User: The target is an OmpR/PhoB-type domain-containing protein from Serratia sp. DD3, possibly just one domain of it.

Target sequence: MHKNIYGYLIGSEIRVDIEQRTVSRIYALQKQNYYMSEAVFLSETSMALFIYLLENAKQTVIPYENILSEVWDKRGLISSYKRLNQVTKELRDKLNQIGLAEDFILTIRSRGYRLKEESITQLYSETIVADS

Starting minibinder, 93 residues: SEEEEKLIIKEAKKAKEKLKKIVKKAKNSKDAEKLLKKNGYDVGVYENDKGDTLFLFYVRVKVAKKQKPLHIRIVYNKKDKPKTISVFYPLDQ

Modelled complex:
């Protein structure tokens, strides 16, 4: 997807920021209905994997072969199932830190991954570069 | 709808300009945090792996009789200079 997508909103509370490689959750404060963010930062490869899964979230299976090609091979990286498994574990661990359960990324044995059904909304931006 | 998209983009631009004025007045990121809080924003403060300071928060705006969130990110670089102001909005089905 080459449109001007800045990130994703998962459900109502989880923001994925592609540029900053962050995933954040906003918590409601009981007294004032204010929200506070909690954030985790993803490596370049973890974010690339996550974005690819999010772009293909409608698929019942996202095949390992497609993931290895798009996240490693086409980016000039050496792919392997071992590396995919390592990055997926790192991604799951990071997402779990902000309250997104490990089963958000489901393993489909011998085939690939799928995302657990959630509302996934594309985010666009109005951005201004600050004058020094 | 197409009209709702125009309205939320208009609100995003308005929020961007208001935030630009606040950042322009601030001496540094700590001053910006104080000014943002004085203006009623509930900011989260984070540091990325490049040493930038990120202010993350949202505001609710009325678009076509519905409350819609605008998600905000203000970035100061590691030399404590403002870098970007971004207002994010959804465009979905």

Where does the binder sit?

Model: It covers a site made mostly of strands. Its fifth strand pairs with the target's backbone from Y124 to A130, its first helix lies against target E126 and I128, and other strands reach target R15 to Q20 and S37 to F41. All structures and binding effects here are computed predictions, with no experimental measurement behind them.

User: What happens with R to S at position 73, S to F at position 86 and Y to L at position 89?

Model: The predicted effect is strongly negative. In the parent sequence, the best design so far, binder R73 forms salt bridges with target D17 and E19, S86 hydrogen-bonds to target T127, and Y89 rests against target Y124 and S125. The variant cannot be placed reliably, and no single replacement can be blamed.

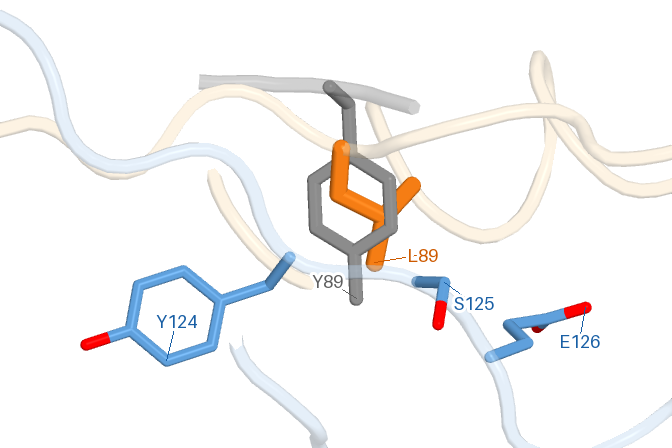
Y to L at position 89, with the old side chain gray, the new one orange, and target Y124, S125 and E126 blue. Each close-up shows one of several predicted models, with close polar atoms joined by dashes; some don't hold up in repeat predictions, and the text doesn't count them.

User: And Y to L at position 58, I to V at position 85 and Y to L at position 89?

Model: This has a negative predicted effect. All three replacements shrink side chains that touch the target, at I26, I128 and Y124 respectively. Lost packing is plausible, but the variant's position is too uncertain to tell.

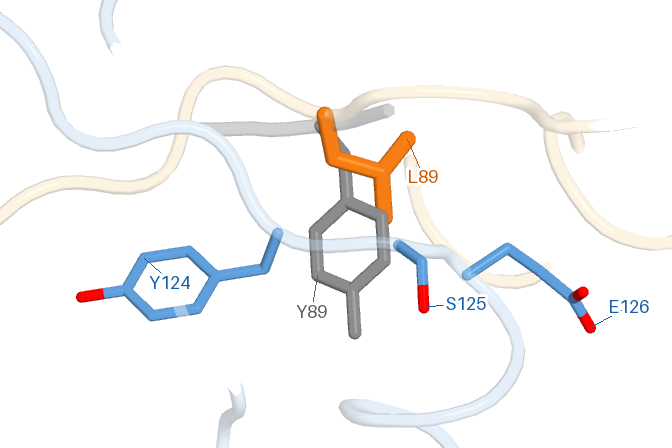
Y to L at position 89, beside target Y124, S125 and E126.

User: What about Y to N at position 58, in a loop?

Model: The predicted effect is positive, and this variant becomes the parent sequence. Asparagine keeps the contact with target I26 and adds Y34. Binder D42 gains target Y35, although binder Y46 loses target S37 and a hydrogen bond to E38. A smaller polar residue may let the loop settle more comfortably.

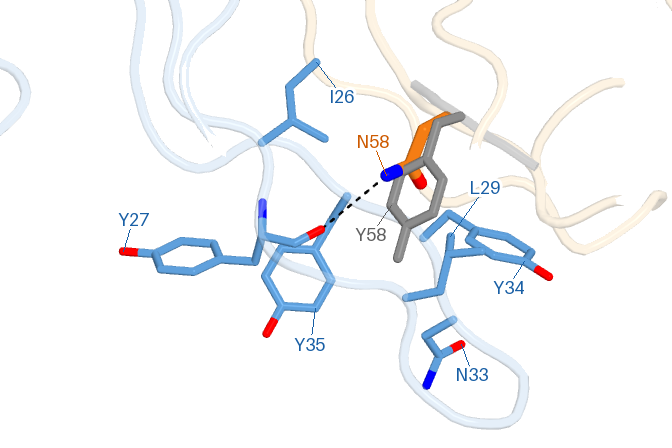
Y to N at position 58, near target I26, Y34 and Y35.

User: K to R at position 13, in the first helix?

Model: The predicted effect is neutral, so K13 stays. Both side chains lie against target E126, and arginine adds a salt bridge to it. Binder K16 already pairs with that charge, which may leave little to gain.

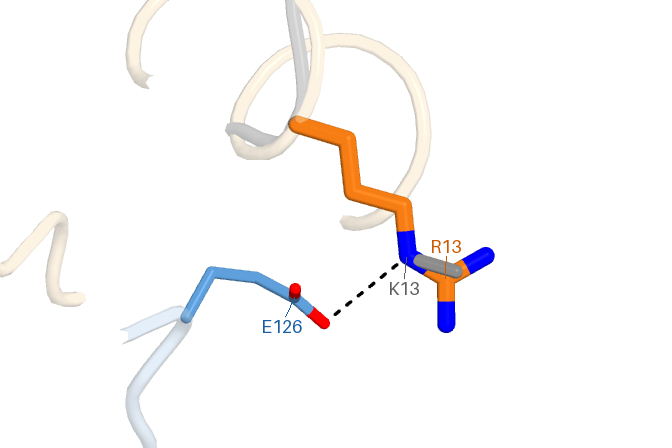
K to R at position 13, beside target E126.

User: How does L to F at position 56, in the second strand, fare?

Model: Its predicted effect is negative. Leucine contacts target M36, whereas phenylalanine only grazes T22. Binder L91 gains target K3, but L54 and P90 lose target F41 and L123, suggesting that the ring shifts the interface without finding a snug fit.

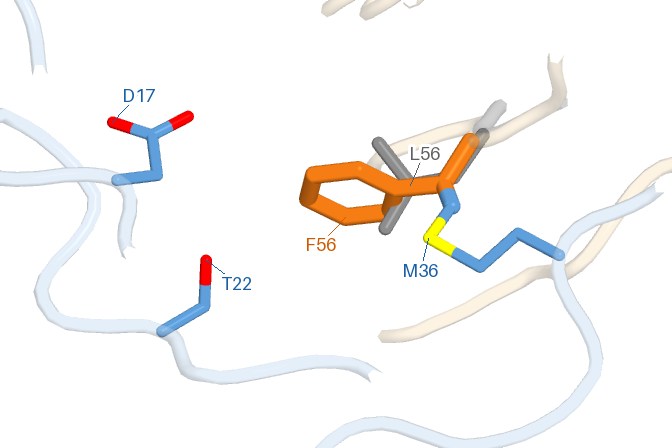
L to F at position 56, with target D17, T22 and M36.

User: I to P at position 72, in the fourth strand?

Model: Here the predicted effect is positive, and P72 joins N58 in the parent sequence. Isoleucine has no lasting target contact, while proline's backbone hydrogen-bonds to target R15. Binder L56 also gains target I26, though I85 loses target A130. Proline often disrupts strands, but here its rigidity may orient its carbonyl to accept the bond.

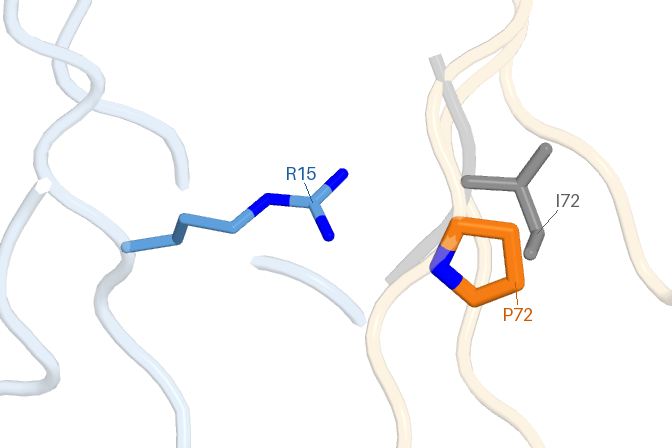
I to P at position 72, beside target R15.

User: T to W at position 84, in the fifth strand?

Model: A large negative effect is predicted. Threonine only brushes target T127 to A130, while tryptophan reaches target E19. Despite new contacts elsewhere, binder K16 and K20 both lose target I128, so the bulky ring may push the target's terminal strand away from the binder's helix.

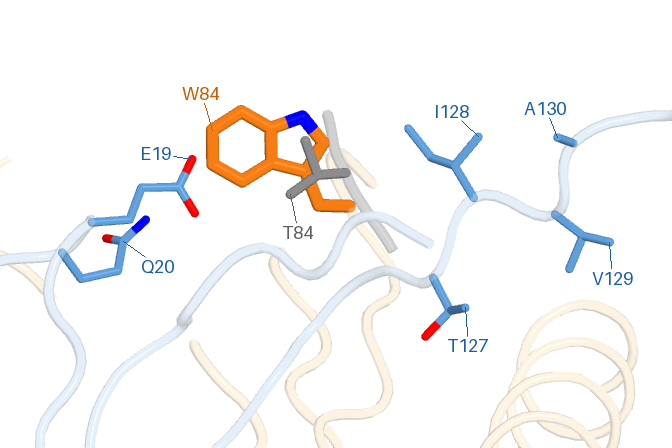
T to W at position 84, with target E19, Q20 and T127 to A130.

User: What of I to V at position 85, S to T at position 86 and L to F at position 91?

Model: Together, their predicted effect is strongly negative. Binder position 85 loses its backbone bond to target I128, and position 86 its hydrogen bond to target T127. F91 keeps target Y124 and gains a backbone bond to Q122. The pairing seems to gain at one end and fray at the other, though the cause is not isolated.

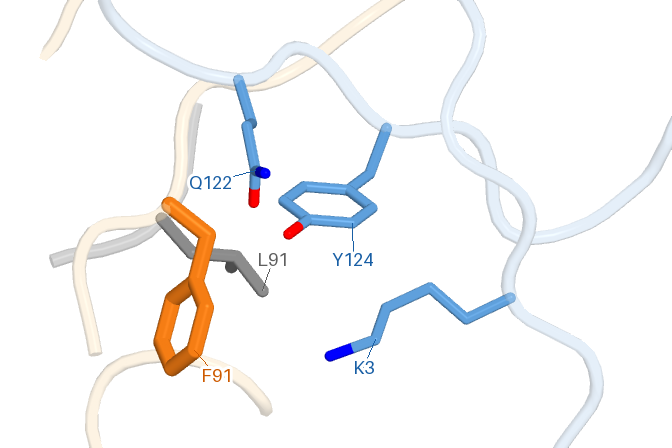
L to F at position 91, near target K3, Q122 and Y124.

User: P to F at position 90, just past the fifth strand?

Model: The predicted effect is large and negative. Proline sits against target L123, while phenylalanine contacts L9 and T121 instead. Those contacts may not make up for proline's fit or its restraint on the loop.

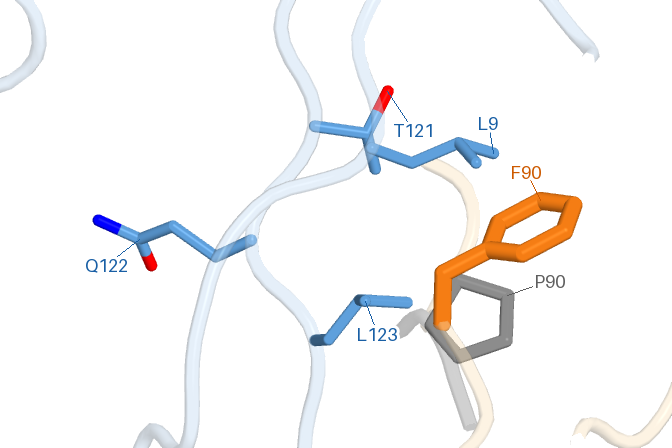
P to F at position 90, with target L9, T121 and L123.

User: S to Q at position 86?

Model: This gives a strongly negative predicted effect. Serine hydrogen-bonds to target T127, but glutamine merely skims E19 and E126, and the binder's helix loses target T127 and I128. Glutamine is also polar, yet probably too long to stand in for a hydroxyl close to the backbone.

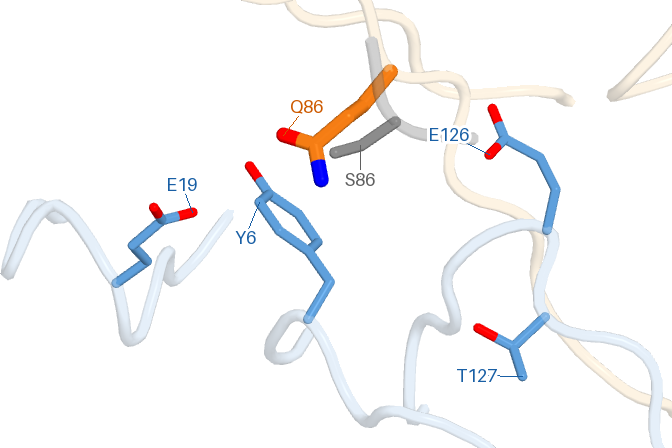
S to Q at position 86, near target E19, E126 and T127.

User: R to I at position 60, in the third strand?

Model: Essentially no change is predicted, and R60 stays. Neither residue keeps a contact with the target, which may explain why swapping a charge for a hydrophobic group matters so little.

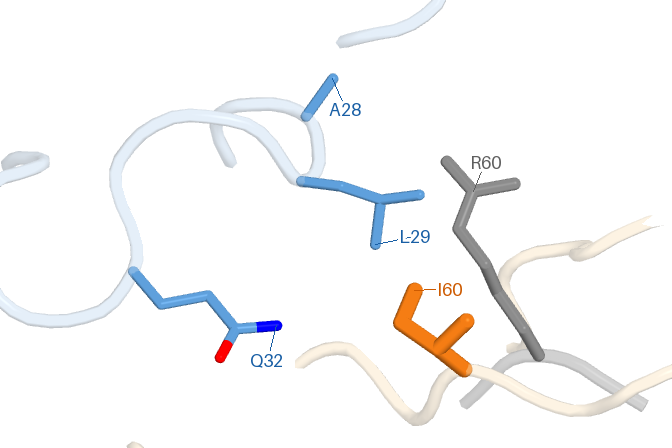
R to I at position 60, with target A28, L29 and Q32.

User: Y to V at position 89?

Model: The effect is predicted to be strongly negative. Valine retains the backbone bond to target Y124 but loses tyrosine's packing against Y124 and S125, and binder K16 loses target T127 and I128. Valine suits strands, so the missing ring is the likelier cause, consistent with both variants carrying leucine here.

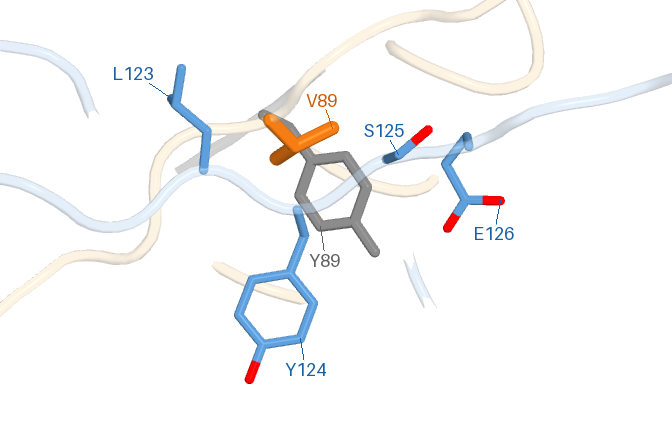
Y to V at position 89, beside target L123 to E126.

User: R to M at position 60, T to S at position 84 and S to G at position 86?

Model: Their combined predicted effect is strongly negative. Binder positions 60 and 84 have little or no target contact either way. Glycine removes the hydrogen bond to target T127, and binder K16 loses its salt bridge with target E126. Flexible glycine may loosen the strand, but its share cannot be separated.

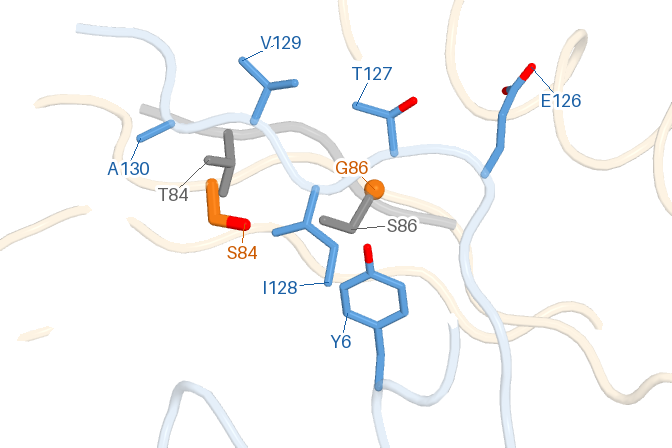
T to S at position 84 and S to G at position 86, along target E126 to A130.

User: L to T at position 56?

Model: A negative effect is predicted. In the current parent sequence, leucine lies against target I26, whereas threonine touches R15 instead. Taken with the phenylalanine result, this suggests a preference for a medium-sized aliphatic side chain.

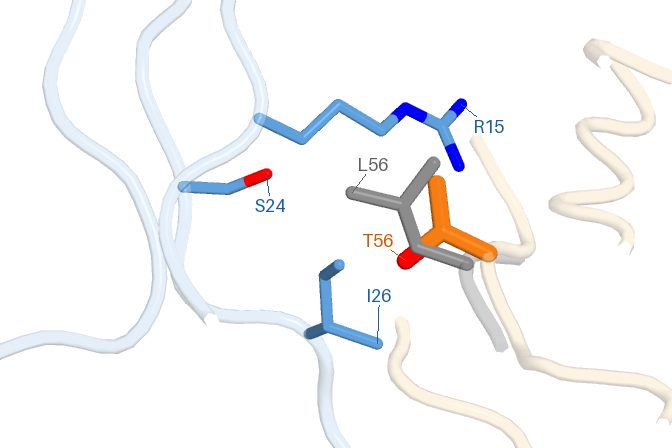
L to T at position 56, near target R15, S24 and I26.

User: D to G at position 42, G to L at position 44 and S to T at position 86?

Model: The predicted effect is positive, and all three enter the parent sequence. In the binder's first strand, L44 meets target I26, S37 and E38, where glycine has no stable contact. Loop position 42 gives up target Q30 and just brushes I26, while T86 preserves the hydrogen bond to target T127. Leucine's added packing is a plausible reason, but no variant tests it alone.

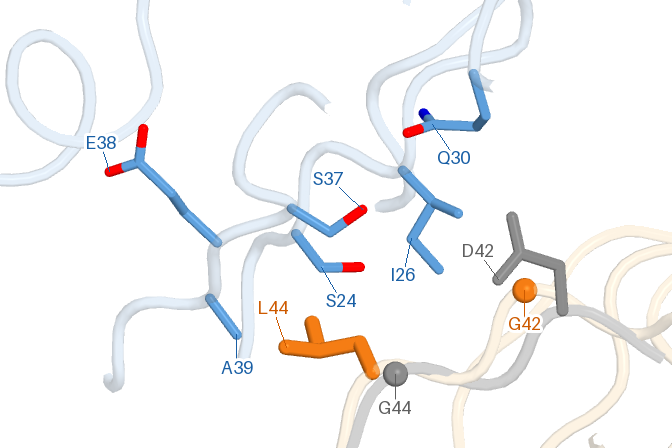
G to L at position 44 and D to G at position 42, with target I26, Q30, S37 and E38.

User: L to F at position 54, R to S at position 60 and V to E at position 87?

Model: For this variant the predicted effect is strongly negative. In the parent sequence, L54 touches target Q20, V87 pairs with the backbone of target E126, and R60 has no persistent contact. Glutamate might repel E126, but there is no dependable model of the complex to check that.

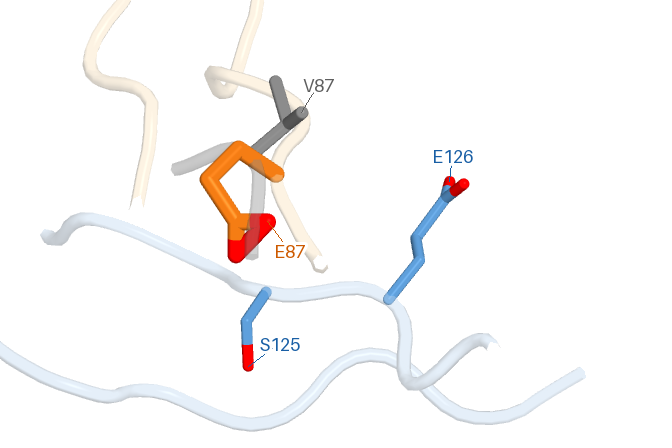
V to E at position 87, beside target S125 and E126.

User: R to Q at position 60, R to K at position 73 and K to P at position 83?

Model: The prediction is a large negative effect. Binder position 60 stays out of contact. K73 keeps the salt bridges to target D17 and E19 but loses arginine's packing against D17 and Q20. P83 loses the backbone bond to target A130, perhaps because proline has no amide hydrogen. Either loss could contribute.

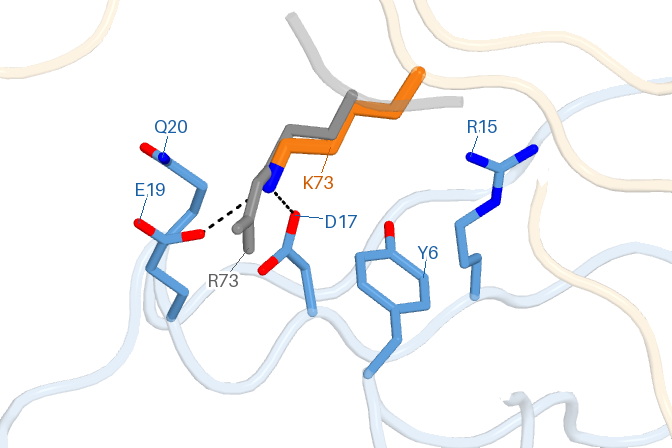
R to K at position 73, near target D17, E19 and Q20.

User: Y to F at position 46, A to P at position 64 and P to V at position 72?

Model: These have a strongly negative predicted effect. Binder F46 keeps target A39 and trades T22 for F41. Loop position 64 stays clear of the target, and V72 retains the bond to target R15. Binder K13 and K16 lose packing against target E126, which the local changes do not readily explain.

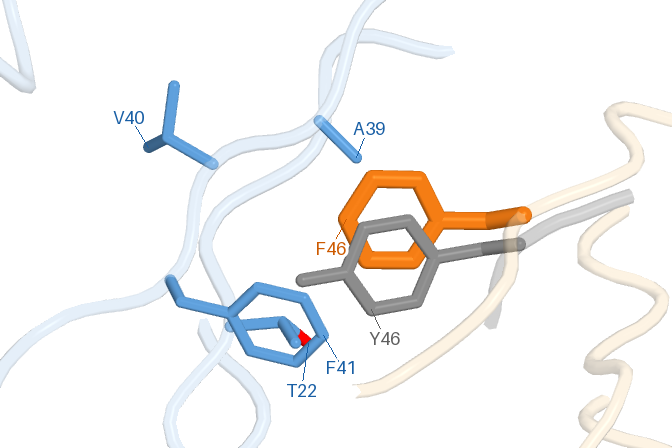
Y to F at position 46, with target T22, A39 and F41.

User: K to H at position 20, in the first helix?

Model: The predicted effect is about neutral, so K20 stays. Both residues rest against target I128, suggesting that this contact needs side-chain surface more than a positive charge.

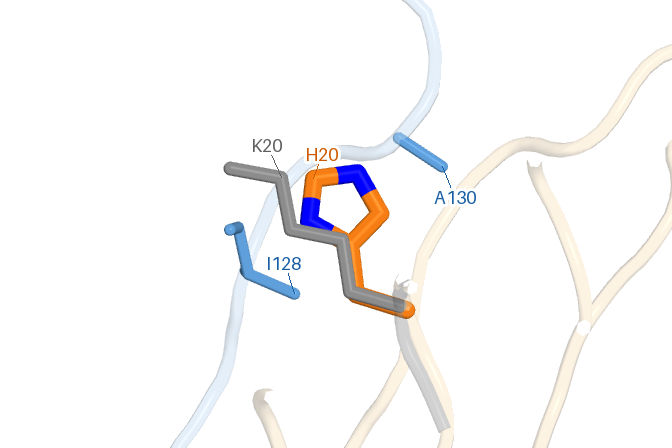
K to H at position 20, near target I128 and A130.

User: Which design is best overall?

Model: It carries Y to N at position 58, I to P at position 72, D to G at position 42, G to L at position 44 and S to T at position 86. Relative to the start, the predicted effect is strongly positive, and the interface is modelled with confidence.

Final sequence: SEEEEKLIIKEAKKAKEKLKKIVKKAKNSKDAEKLLKKNGYGVLVYENDKGDTLFLFNVRVKVAKKQKPLHPRIVYNKKDKPKTITVFYPLDQ

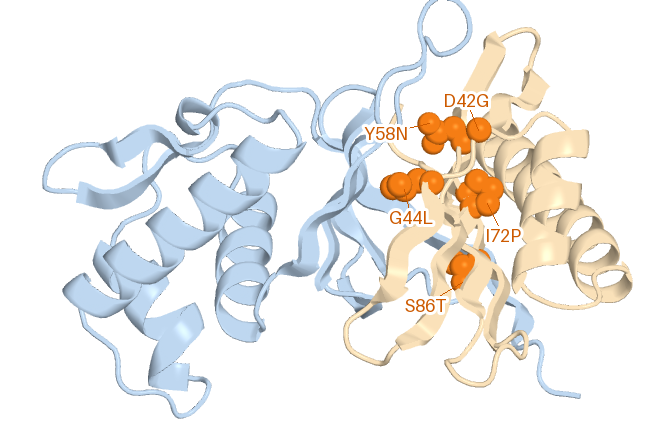
The whole final complex, with the target pale blue, the binder pale orange and side chains that differ from the start as orange spheres.

User: What does this target want from a binder?

Model: The predictions favor intact backbone pairing from binder K83, I85, V87 and Y89 to target A130, I128, E126 and Y124. Along that stretch they prefer a small hydroxyl side chain at 86, tyrosine's ring at 89 and proline at 90. Binder K16 and K20 flank the pairing, and many unfavorable variants lose their contacts with target I128.

Elsewhere, the predictions favor leucine at 56, asparagine at 58 and probably leucine at 44 around target I26, plus proline at 72 beside target R15. Binder R73 supplies a positive charge opposite target D17 and E19, though it is never tested alone.

They argue against a bulky ring at 56, 84 or 90, threonine at 56, a long side chain at 86 and a smaller aliphatic one at 89. New contacts are not favored when they come at the cost of the strand pairing or the helix beside it.